Antibody Fv variants against a human cubilin CUB domain

Target, a CUB domain of human cubilin: CGGTLYGDRGSFTSPGYPGTYPNNTYCEWVLVAPAGRLVTINFYFISIDDPGDCVQNYLTLYDGPNASSPSSGPYCGGDTSIAPFVASSNQVFIKFHADYARRPSAFRLTWDS

Starting Fv, numbered sequentially along each chain: VH: QVQLQESGPGLVKPSETLSLTCTVSGFSLSKYSDHWVRQAPGKGLEWLGVIYENRTTYYNTPFTSRLTISVDTSKNQFSLKLSSVTAADTAVYYCARISRRSRQHWGQGTLVTVSS VL: EIVLTQSPDFQSVTPKEKVTITCRASQSVFFNLHWYQQKPDQSPKLLIKHMDELESGIPSRFSGSGSGTDFTLTINSLEAEDAATYYCQQSLILPWTFGQGTKLEIK

Predicted complex (target, then binder):
């Protein structure tokens, strides 16, 4: 899971979609839009089962190409209060951390520029 | 604790604009989103749209051309405007705030009748 | 958009009996399914959030279960005050949608 995703728009899902992601799943993506464009990430949905502190299972976005960039998150649960993430450049780094899910869980993110 | 109250005219003429305000009292310590839901007499609940803290909006498909949801942070209010109304827009309108861990606060609802 | 279909539309019930109401989603909503109770002239009241999490202040006779597309609200030992209309609602994907409602009346 993970890798670099290129394009002015796209989408990706959790591993095992439409099923629940495997236990001990750790993925990293870099989204690279055309130079001069700004990336907007939409939470098409998230359904990340977690006990409530976003430590066991979570998604984190970074405004830039790596984990040294300013972060947004962690995100977990089925929380629908998450506004679209608007990056300041053409690159977004994304981390997904999942130890164990008790309930059926997945996510789908979309981006455009 | 957060409390919500809808206000606005109870009667609106066909083809005019329905305008409602939700006044929020109390202070939210976590991220939230503000929603409008309606219920025609004797019918089920219909979700209309949402506005987020960053002012991004999303409207239910049938309403994308007629609905505007906006925020006035200085008055702790959010509003609904629905243009070109018909009798089919007669309903009880509810505002709701949904915050972290799906904590919900609903207004009491206000009936808006569209009639000439 | 995701269509939620409740069953039954209407049920006349006897106090102290077990009542089940079902909600079927047109595609999986994972655990993002909620149940509301609405009494006449009142706002909807959240009972169960995220499939099976009982909301604070709701009696323990209410419970929820599901499998991503098929969900059940159970009232174990019905009380007279439980006469109301019940709605399921999904929050997975915008636009949010509600089931058509299930009205419970006391025999």
């Amino acid at each position: 899971c993970g890798g670099t995703l290129y394009g002015d728009r796209g989408s990706f899902t959790s591993p095992g979609y439409p099923g629940t992601y495997p236990n001990n799943t750790y993925c990293e993506w870099v989204l690279v839009a055309p130079a001069g464009r700004l990336v907007t990430i939409n939470f098409y949905f998230i359904s990340i089962d977690d006990p409530g502190d976003c430590v066991q299972n979570y998604l984190t976005l970074y405004d830039g190409p790596n984990a040294s960039s300013p972060s947004s998150g962690p995100y977990c649960g089925g929380d629908t209060s998450i506004a679209p993430f608007v990056a300041s450049s053409n690159q977004v780094f994304i981390k997904f951390h999942a130890d164990y899910a008790r309930r059926p869980s997945a996510f789908r993110l979309t981006w455009d520029s | 604790q957060v409390q919500l109250q809808e206000s606005g005219p109870g009667l609106v003429k066909p083809s005019e604009t329905l305008s409602l305000t939700c006044t929020v009292s109390g202070f939210s310590l976590s991220k939230y989103s503000d929603h409008w839901v309606r219920q025609a007499p004797g019918k089920g609940l219909e979700w209309l749209g949402v506005i987020y803290e960053n002012r991004t909006t999303y409207y239910n498909t049938p309403f994308t051309s007629r609905l505007t949801i906006s925020v006035d942070t200085s008055k702790n209010q959010f509003s609904l405007k629905l243009s070109s109304v018909t009798a089919a827009d007669t309903a009880v309108y509810y505002c709701a705030r949904i915050s972290r861990r799906s904590r919900q606060h609903w207004g009491q609802g206000t009936l808006v009748t569209v009639s000439s | 958009e995701i269509v939620l279909t409740q069953s039954p539309d209407f049920q006349s019930v006897t106090p102290k009996e077990k009542v089940t109401i079902t909600c079927r989603a047109s595609q999986s909503v994972f655990f993002n399914l909620h149940w509301y109770q609405q009494k006449p002239d009142q706002s909807p009241k959240l009972l169960i959030k995220h499939m099976d999490e009982l909301e604070s202040g709701i009696p323990s006779r209410f419970s929820g279960s599901g499998s991503g597309t098929d969900f059940t609200l159970t009232i174990n030992s019905l009380e007279a005050e439980d006469a109301a209309t019940y709605y399921c609602q999904q929050s997975l994907i915008l636009p949010w949608t509600f089931g058509q409602g299930t009205k419970l009346e006391i025999k």

All structures and binding effects here were computed, and would need to be confirmed by experiment.

1. Light Trp96Tyr changed a CDR-L3 residue that lay against target Thr80. The design scored level with the parent sequence, initially the starting Fv, and was not kept. Tyrosine preserved the contact and added a hydrogen bond to the Thr80 backbone, perhaps offsetting its smaller ring.

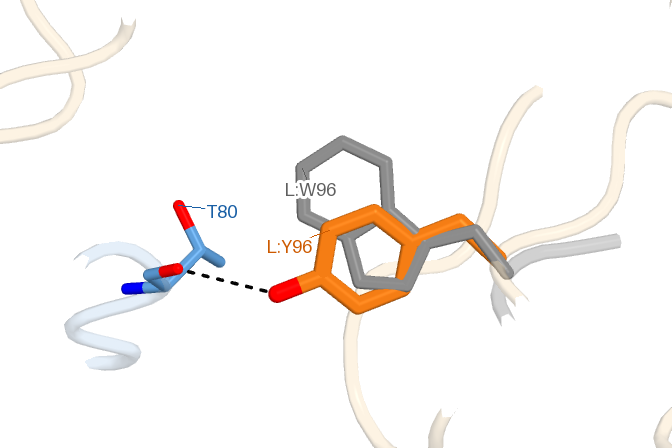
Light Trp96Tyr beside target Thr80, with the old side chain gray, the new one orange and the target blue. Each close-up shows one of several predicted models, with close polar atoms joined by dashes; the description keeps to bonds found in a majority of the models.

2. Light Ser91Asn + Leu92Trp replaced a serine grazing target Gly78 and Thr80 and a leucine resting on target Phe45. Predicted binding was severely impaired, and the pair was dropped. No reliable pose emerged. CDR-L3 may have lacked room for the added bulk, but neither change could be singled out.

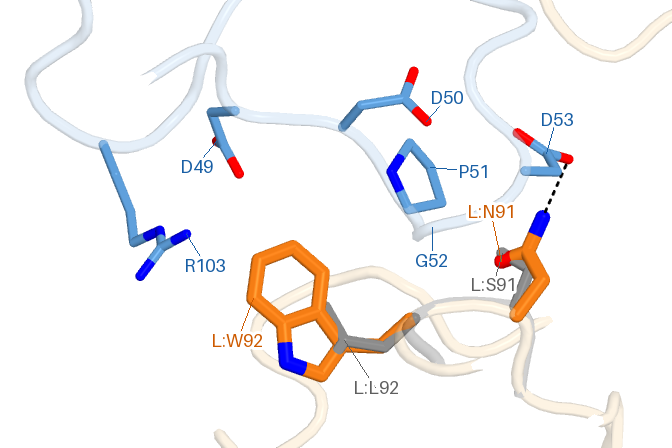
Light Ser91Asn + Leu92Trp, with the old binder overlaid on the new pose and target Asp49 to Asp53 and Arg103 drawn.

3. Light Leu92Ile moved the branch point of the side chain touching target Phe45. Expected affinity held steady, and the parent sequence stayed. Isoleucine met the same ring, suggesting that either similarly sized hydrophobic residue could serve.

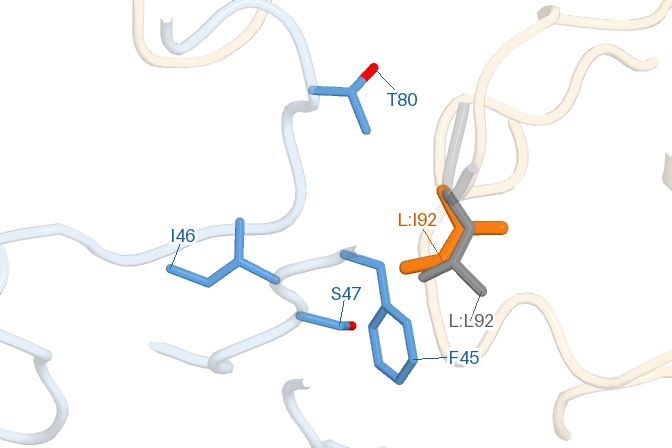
Light Leu92Ile with target Phe45, Ile46, Ser47 and Thr80.

4. Heavy Asn54Val + light Phe30Val altered an asparagine skimming target Ala83 and Pro84 and a CDR-L1 ring covering target Phe45, Ser47, Pro104, Ser105 and Ala106. The design scored far below the parent sequence and was discarded. Its pose was too uncertain to interpret, although losing the ring's broad packing was a plausible cause.

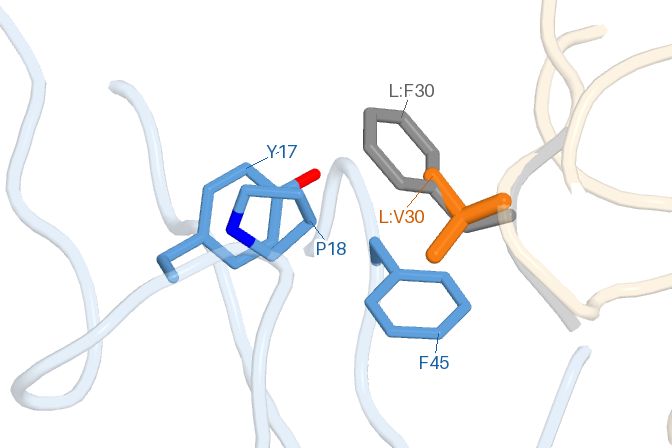
Light Phe30Val with target Tyr17, Pro18 and Phe45, the old binder overlaid on the new pose.

5. Light Phe30Val + Asp52Tyr replaced that same ring and an aspartate salt-bridged to target Arg102 and Arg103. The modelled interface deteriorated sharply, so the parent sequence stood. In a shifted pose, valine touched target Pro18 and Phe45, tyrosine lay on target Arg103 and Pro104, and light Phe31 lost part of its packing. Losing the ring and the charge pairing probably both mattered.

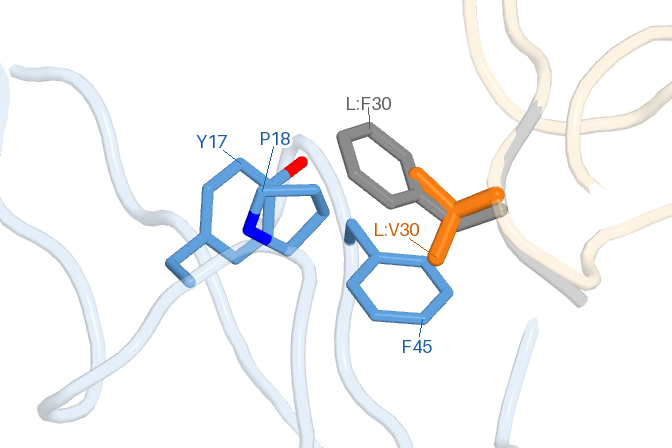
Light Phe30Val with target Tyr17, Pro18 and Phe45, the old binder superimposed on the new pose.

6. Heavy Lys31Gly + light Phe30Leu changed a lysine that brushed target Ser81 and the ring spanning target Phe45 and Pro104. Predicted binding was essentially unchanged, and neither change was kept. Leucine held only Pro104, but the glycine backbone hydrogen-bonded to Ser81, and heavy Tyr52 and Asn54 bonded to the target backbone. These heavy-chain gains may have offset the reduced packing.

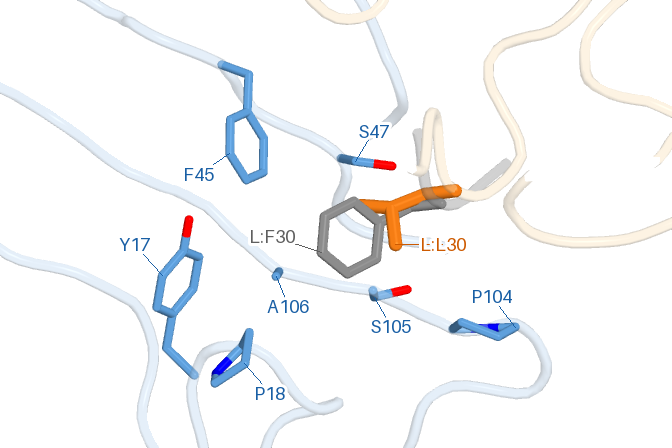
Light Phe30Leu with target Phe45, Ser47 and Pro104 to Ala106.

7. Heavy Asn54Glu + light Phe30Met replaced the asparagine near target Ala83 and Pro84 and, again, the ring on target Phe45 and Pro104. The pair was expected to reduce affinity and was set aside. Methionine reached all the ring's partners and glutamate met Ala83, so the contacts did not explain the decline.

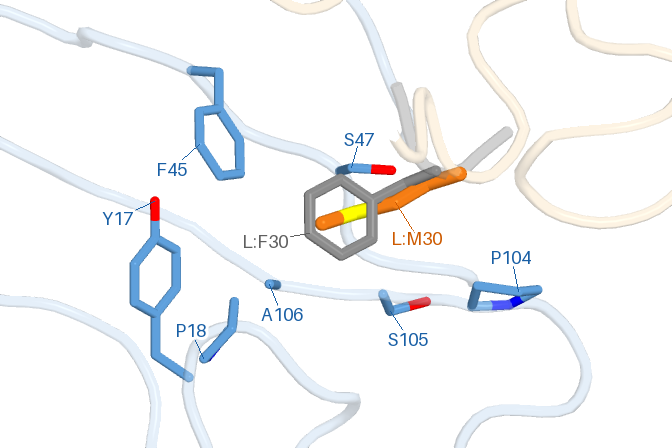
Light Phe30Met with target Phe45, Ser47 and Pro104 to Ala106.

8. Light Phe30Val + Leu92Met changed two residues that shared target Phe45. The design fell far below the parent sequence and was rejected. Methionine touched target Tyr44 and Phe45, but the pose shifted, with valine on target Pro18 and Phe45 and light Phe31 leaving target Ile48, Asp49 and Gly77. The resemblance to design 5 implicated the short valine, though it was never tested alone.

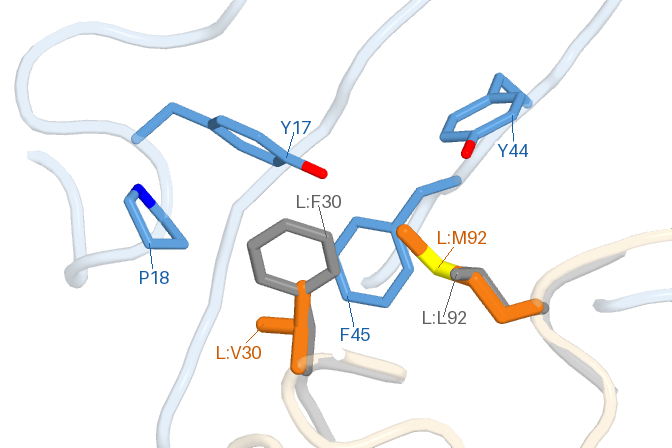
Light Phe30Val + Leu92Met with target Tyr17, Pro18, Tyr44 and Phe45, the old binder overlaid on the new pose.

9. Light Asn32Val replaced a CDR-L1 amide hydrogen-bonded to target Ser47. It was predicted to improve binding and entered the parent sequence. Valine fitted against target Ser47 and Gly78, while heavy Tyr52 and Asn54 gained bonds to the backbone of target Thr80 and Pro84. A compact nonpolar group may have suited this spot because burying an amide can cost more than its hydrogen bond returns.

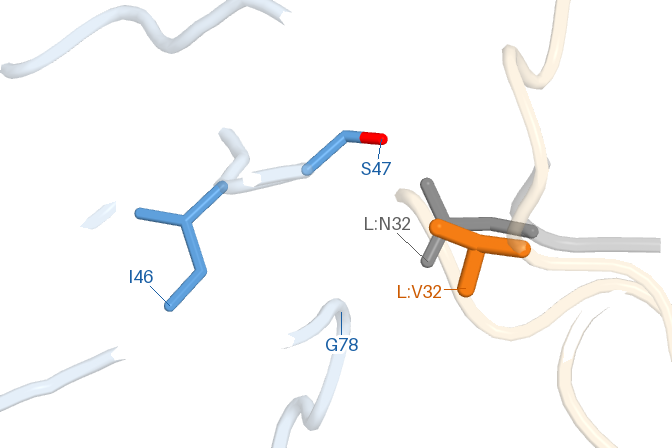
Light Asn32Val with target Ile46, Ser47 and Gly78.

10. Heavy Thr56Ile + Ser102Arg changed a threonine on target Pro84 and a CDR-H3 serine just reaching target Asp79. The design tied with the parent sequence, which was retained. Isoleucine stayed on Pro84 and arginine formed a salt bridge with Asp79, but light Ile93 lost target Tyr44, possibly cancelling any benefit.

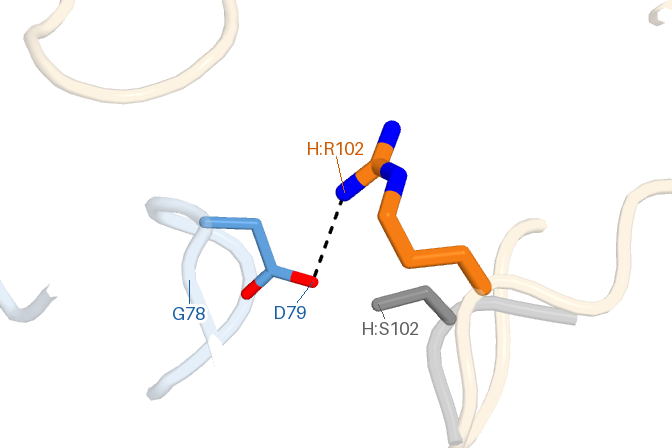
Heavy Ser102Arg with target Gly78 and Asp79.

11. Heavy Lys31Asn + Ser102His replaced a lysine now skirting target Ser72 and Tyr75 and the serine near target Asp79. The modelled interface probably deteriorated, and the pair was not adopted. Asparagine only grazed target Ser81, while histidine met target Gly78 and bonded to the Asp79 backbone. Heavy Asn54 and Arg101 lost their bonds to the target backbone, which may have outweighed this.

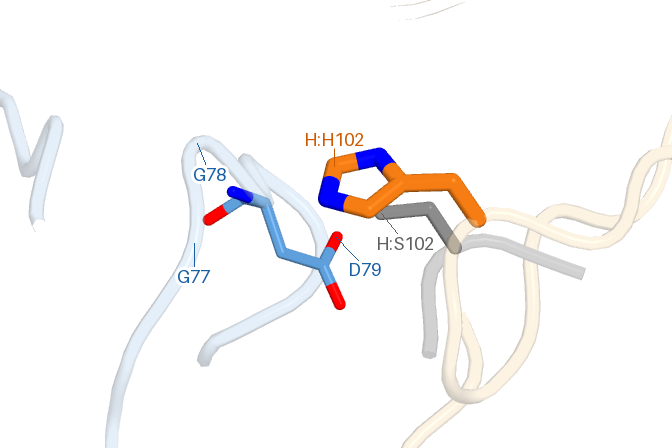
Heavy Ser102His with target Gly77, Gly78 and Asp79.

12. Heavy Ile98Lys + light Asp52Trp changed an isoleucine at the fringe of target Asp79 and Ser81 and the aspartate paired with target Arg102 and Arg103. Expected affinity stayed about the same, leaving the parent sequence in place. Lysine hydrogen-bonded to target Thr80 and the Gly78 backbone, and tryptophan lay against Arg103, perhaps compensating for the lost salt bridges.

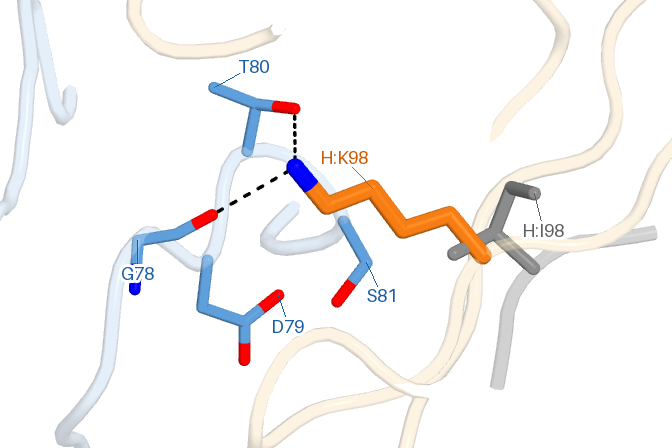
Heavy Ile98Lys with target Gly78 to Ser81.

13. Heavy Thr56Ile + light Ser91Ala altered the threonine on target Pro84 and the serine in faint contact with target Gly78 and Thr80. The design scored above the parent sequence and replaced it. Both positions kept their partners, and light His50 gained contact with Gly78. Shedding hydroxyls may have made burial cheaper, but the contacts revealed little and neither change was isolated.

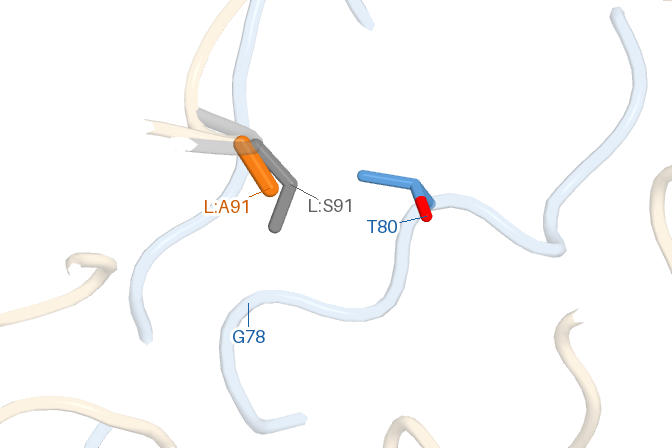
Light Ser91Ala with target Gly78 and Thr80.

14. Heavy Glu53Tyr + Ser102Arg replaced a glutamate brushing target Ser81 and Ala83 and the serine beside target Gly78 and Asp79. The changes were predicted to impair binding and were dropped. Tyrosine rested on Ala83, and arginine made a salt bridge to Asp79 and hydrogen bonds nearby. However, heavy Tyr52, heavy Arg101 and light His50 lost contacts, suggesting that the larger residues disturbed their surroundings.

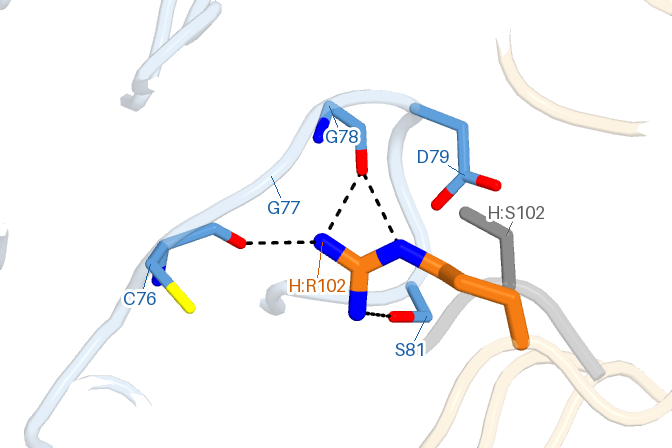
Heavy Ser102Arg with target Cys76 to Asp79 and Ser81.

15. Heavy Ser33Leu + Tyr52Leu changed a serine bonded to the target Thr80 backbone and a ring lying along target Ser81 to Pro84. Computed binding hardly moved, and the parent sequence remained. Both leucines touched Ser81, and heavy Leu52 also reached target Ala83, so aliphatic packing apparently sufficed in this combination.

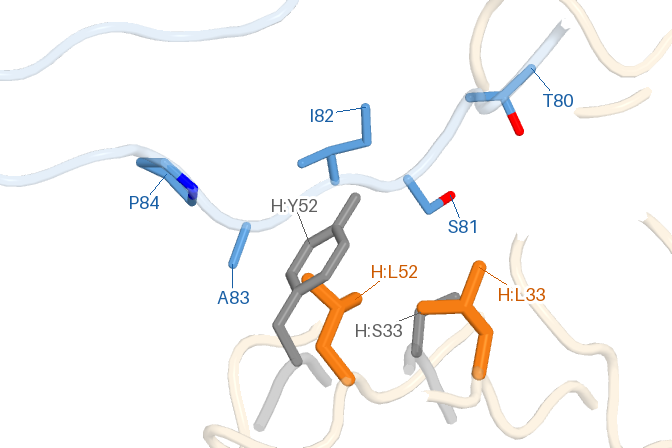
Heavy Ser33Leu + Tyr52Leu with target Thr80 to Pro84.

16. Light Met51Ala + Trp96Pro replaced a methionine against target Arg103 and a tryptophan that by now scarcely reached target Thr80. The pair was expected to enhance affinity and was carried forward. Alanine largely withdrew from Arg103, while proline settled on Thr80. Light Ala91 gained a backbone-to-backbone bond with Thr80, and heavy Ser102 bonded to target Asp79. Smaller side chains may have let the loops seat more closely, though their separate contributions were unresolved.

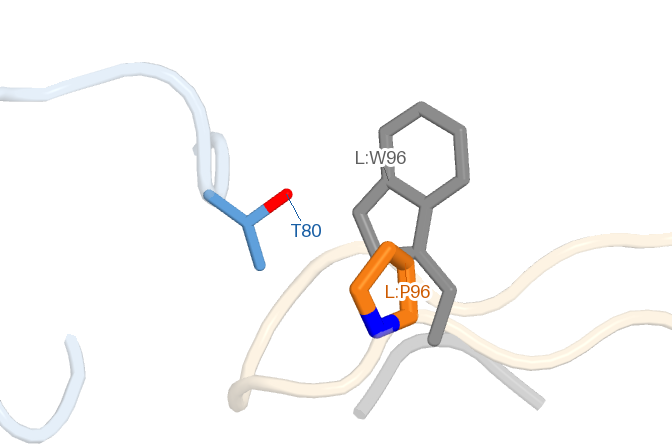
Light Trp96Pro with target Thr80.

17. Heavy Arg101Asp + light His50Tyr changed an arginine bonded to the target Gly52 backbone and a histidine engaging target Gly77, Gly78 and Arg103. The design scored below the parent sequence and was not kept. Tyrosine preserved the hydrogen bonds and added one to target Asp79, but heavy Ser102 lost its own, and the new aspartate found no stable partner. Its charge may have been unwelcome near the target's acidic loops.

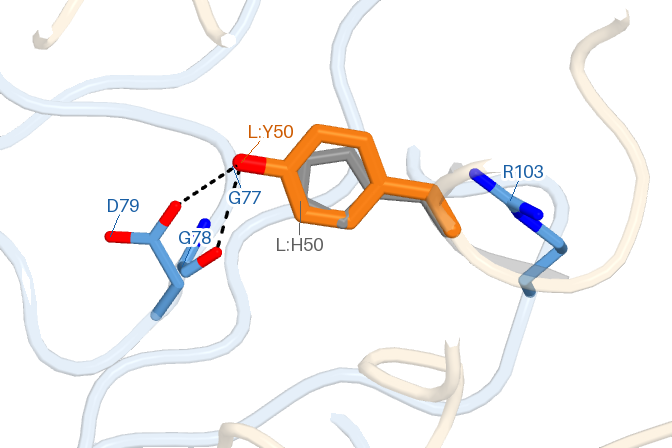
Light His50Tyr with target Gly77, Gly78, Asp79 and Arg103.

18. Light Phe30Leu, alone this time, replaced the ring covering target Phe45, Ser47 and Pro104 to Ala106. The modelled interface deteriorated, so phenylalanine stayed. Leucine no longer reached target Ser105 or Ala106. The ring's breadth therefore seemed useful, and the accompanying change in design 6 may have masked its loss.

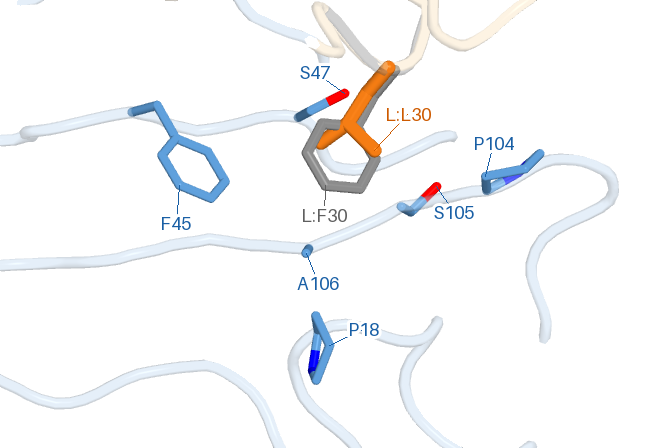
Light Phe30Leu with target Pro18, Phe45, Ser47 and Pro104 to Ala106.

19. Heavy Ser102Tyr + light Val32Leu enlarged a serine hydrogen-bonded to target Asp79 and a valine against target Ser47 and Gly78. Predicted binding was impaired, and the parent sequence was retained. Tyrosine traded the bond for packing, while leucine kept valine's partners. Light Asp52 lost target Arg102 and light Ile93 lost target Tyr44, suggesting that extra bulk strained the fit.

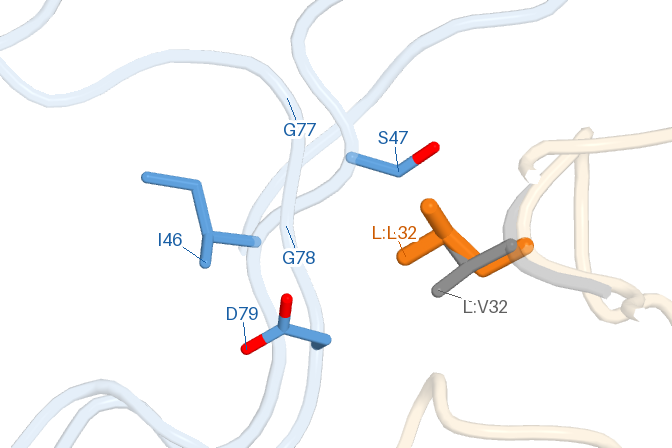
Light Val32Leu with target Ile46, Ser47 and Gly77 to Asp79.

Design 16 was the best overall, scoring far above the start with a confidently predicted interface. It carried heavy Thr56Ile and light Asn32Val + Met51Ala + Ser91Ala + Trp96Pro.

Final sequence: VH: QVQLQESGPGLVKPSETLSLTCTVSGFSLSKYSDHWVRQAPGKGLEWLGVIYENRITYYNTPFTSRLTISVDTSKNQFSLKLSSVTAADTAVYYCARISRRSRQHWGQGTLVTVSS VL: EIVLTQSPDFQSVTPKEKVTITCRASQSVFFVLHWYQQKPDQSPKLLIKHADELESGIPSRFSGSGSGTDFTLTINSLEAEDAATYYCQQALILPPTFGQGTKLEIK

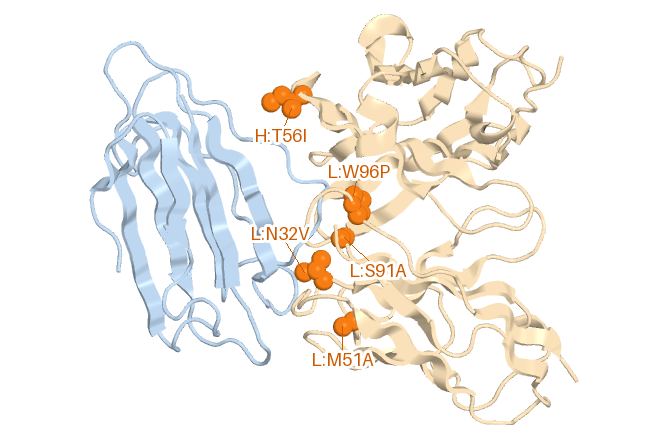
The final complex, with the target pale blue, the binder pale orange and side chains differing from the start as orange spheres.

The predictions favored aromatic light Phe30 and Phe31 over the target surface around Phe45, Ser47 and Pro104, supported by compact, nonpolar light Val32 and medium-sized hydrophobic residues at light 92 and 93. Light Asp52 and Glu53 supplied charge partners for target Arg103, and the former also for Arg102, although it was replaceable in one combination.

Along target Gly77 to Pro84, they favored small residues at light 91, light 96 and heavy 102, hydrophobic packing from heavy 52 and 56, and hydrogen bonds to the target backbone from light His50 and heavy Asn54. They argued against shrinking light Phe30, especially to valine. On the evidence of paired changes only, they also discouraged enlarging light 32, 91 and 92 or making heavy Arg101 acidic. No design with a bulky heavy 102 improved predicted binding, even when it added a salt bridge.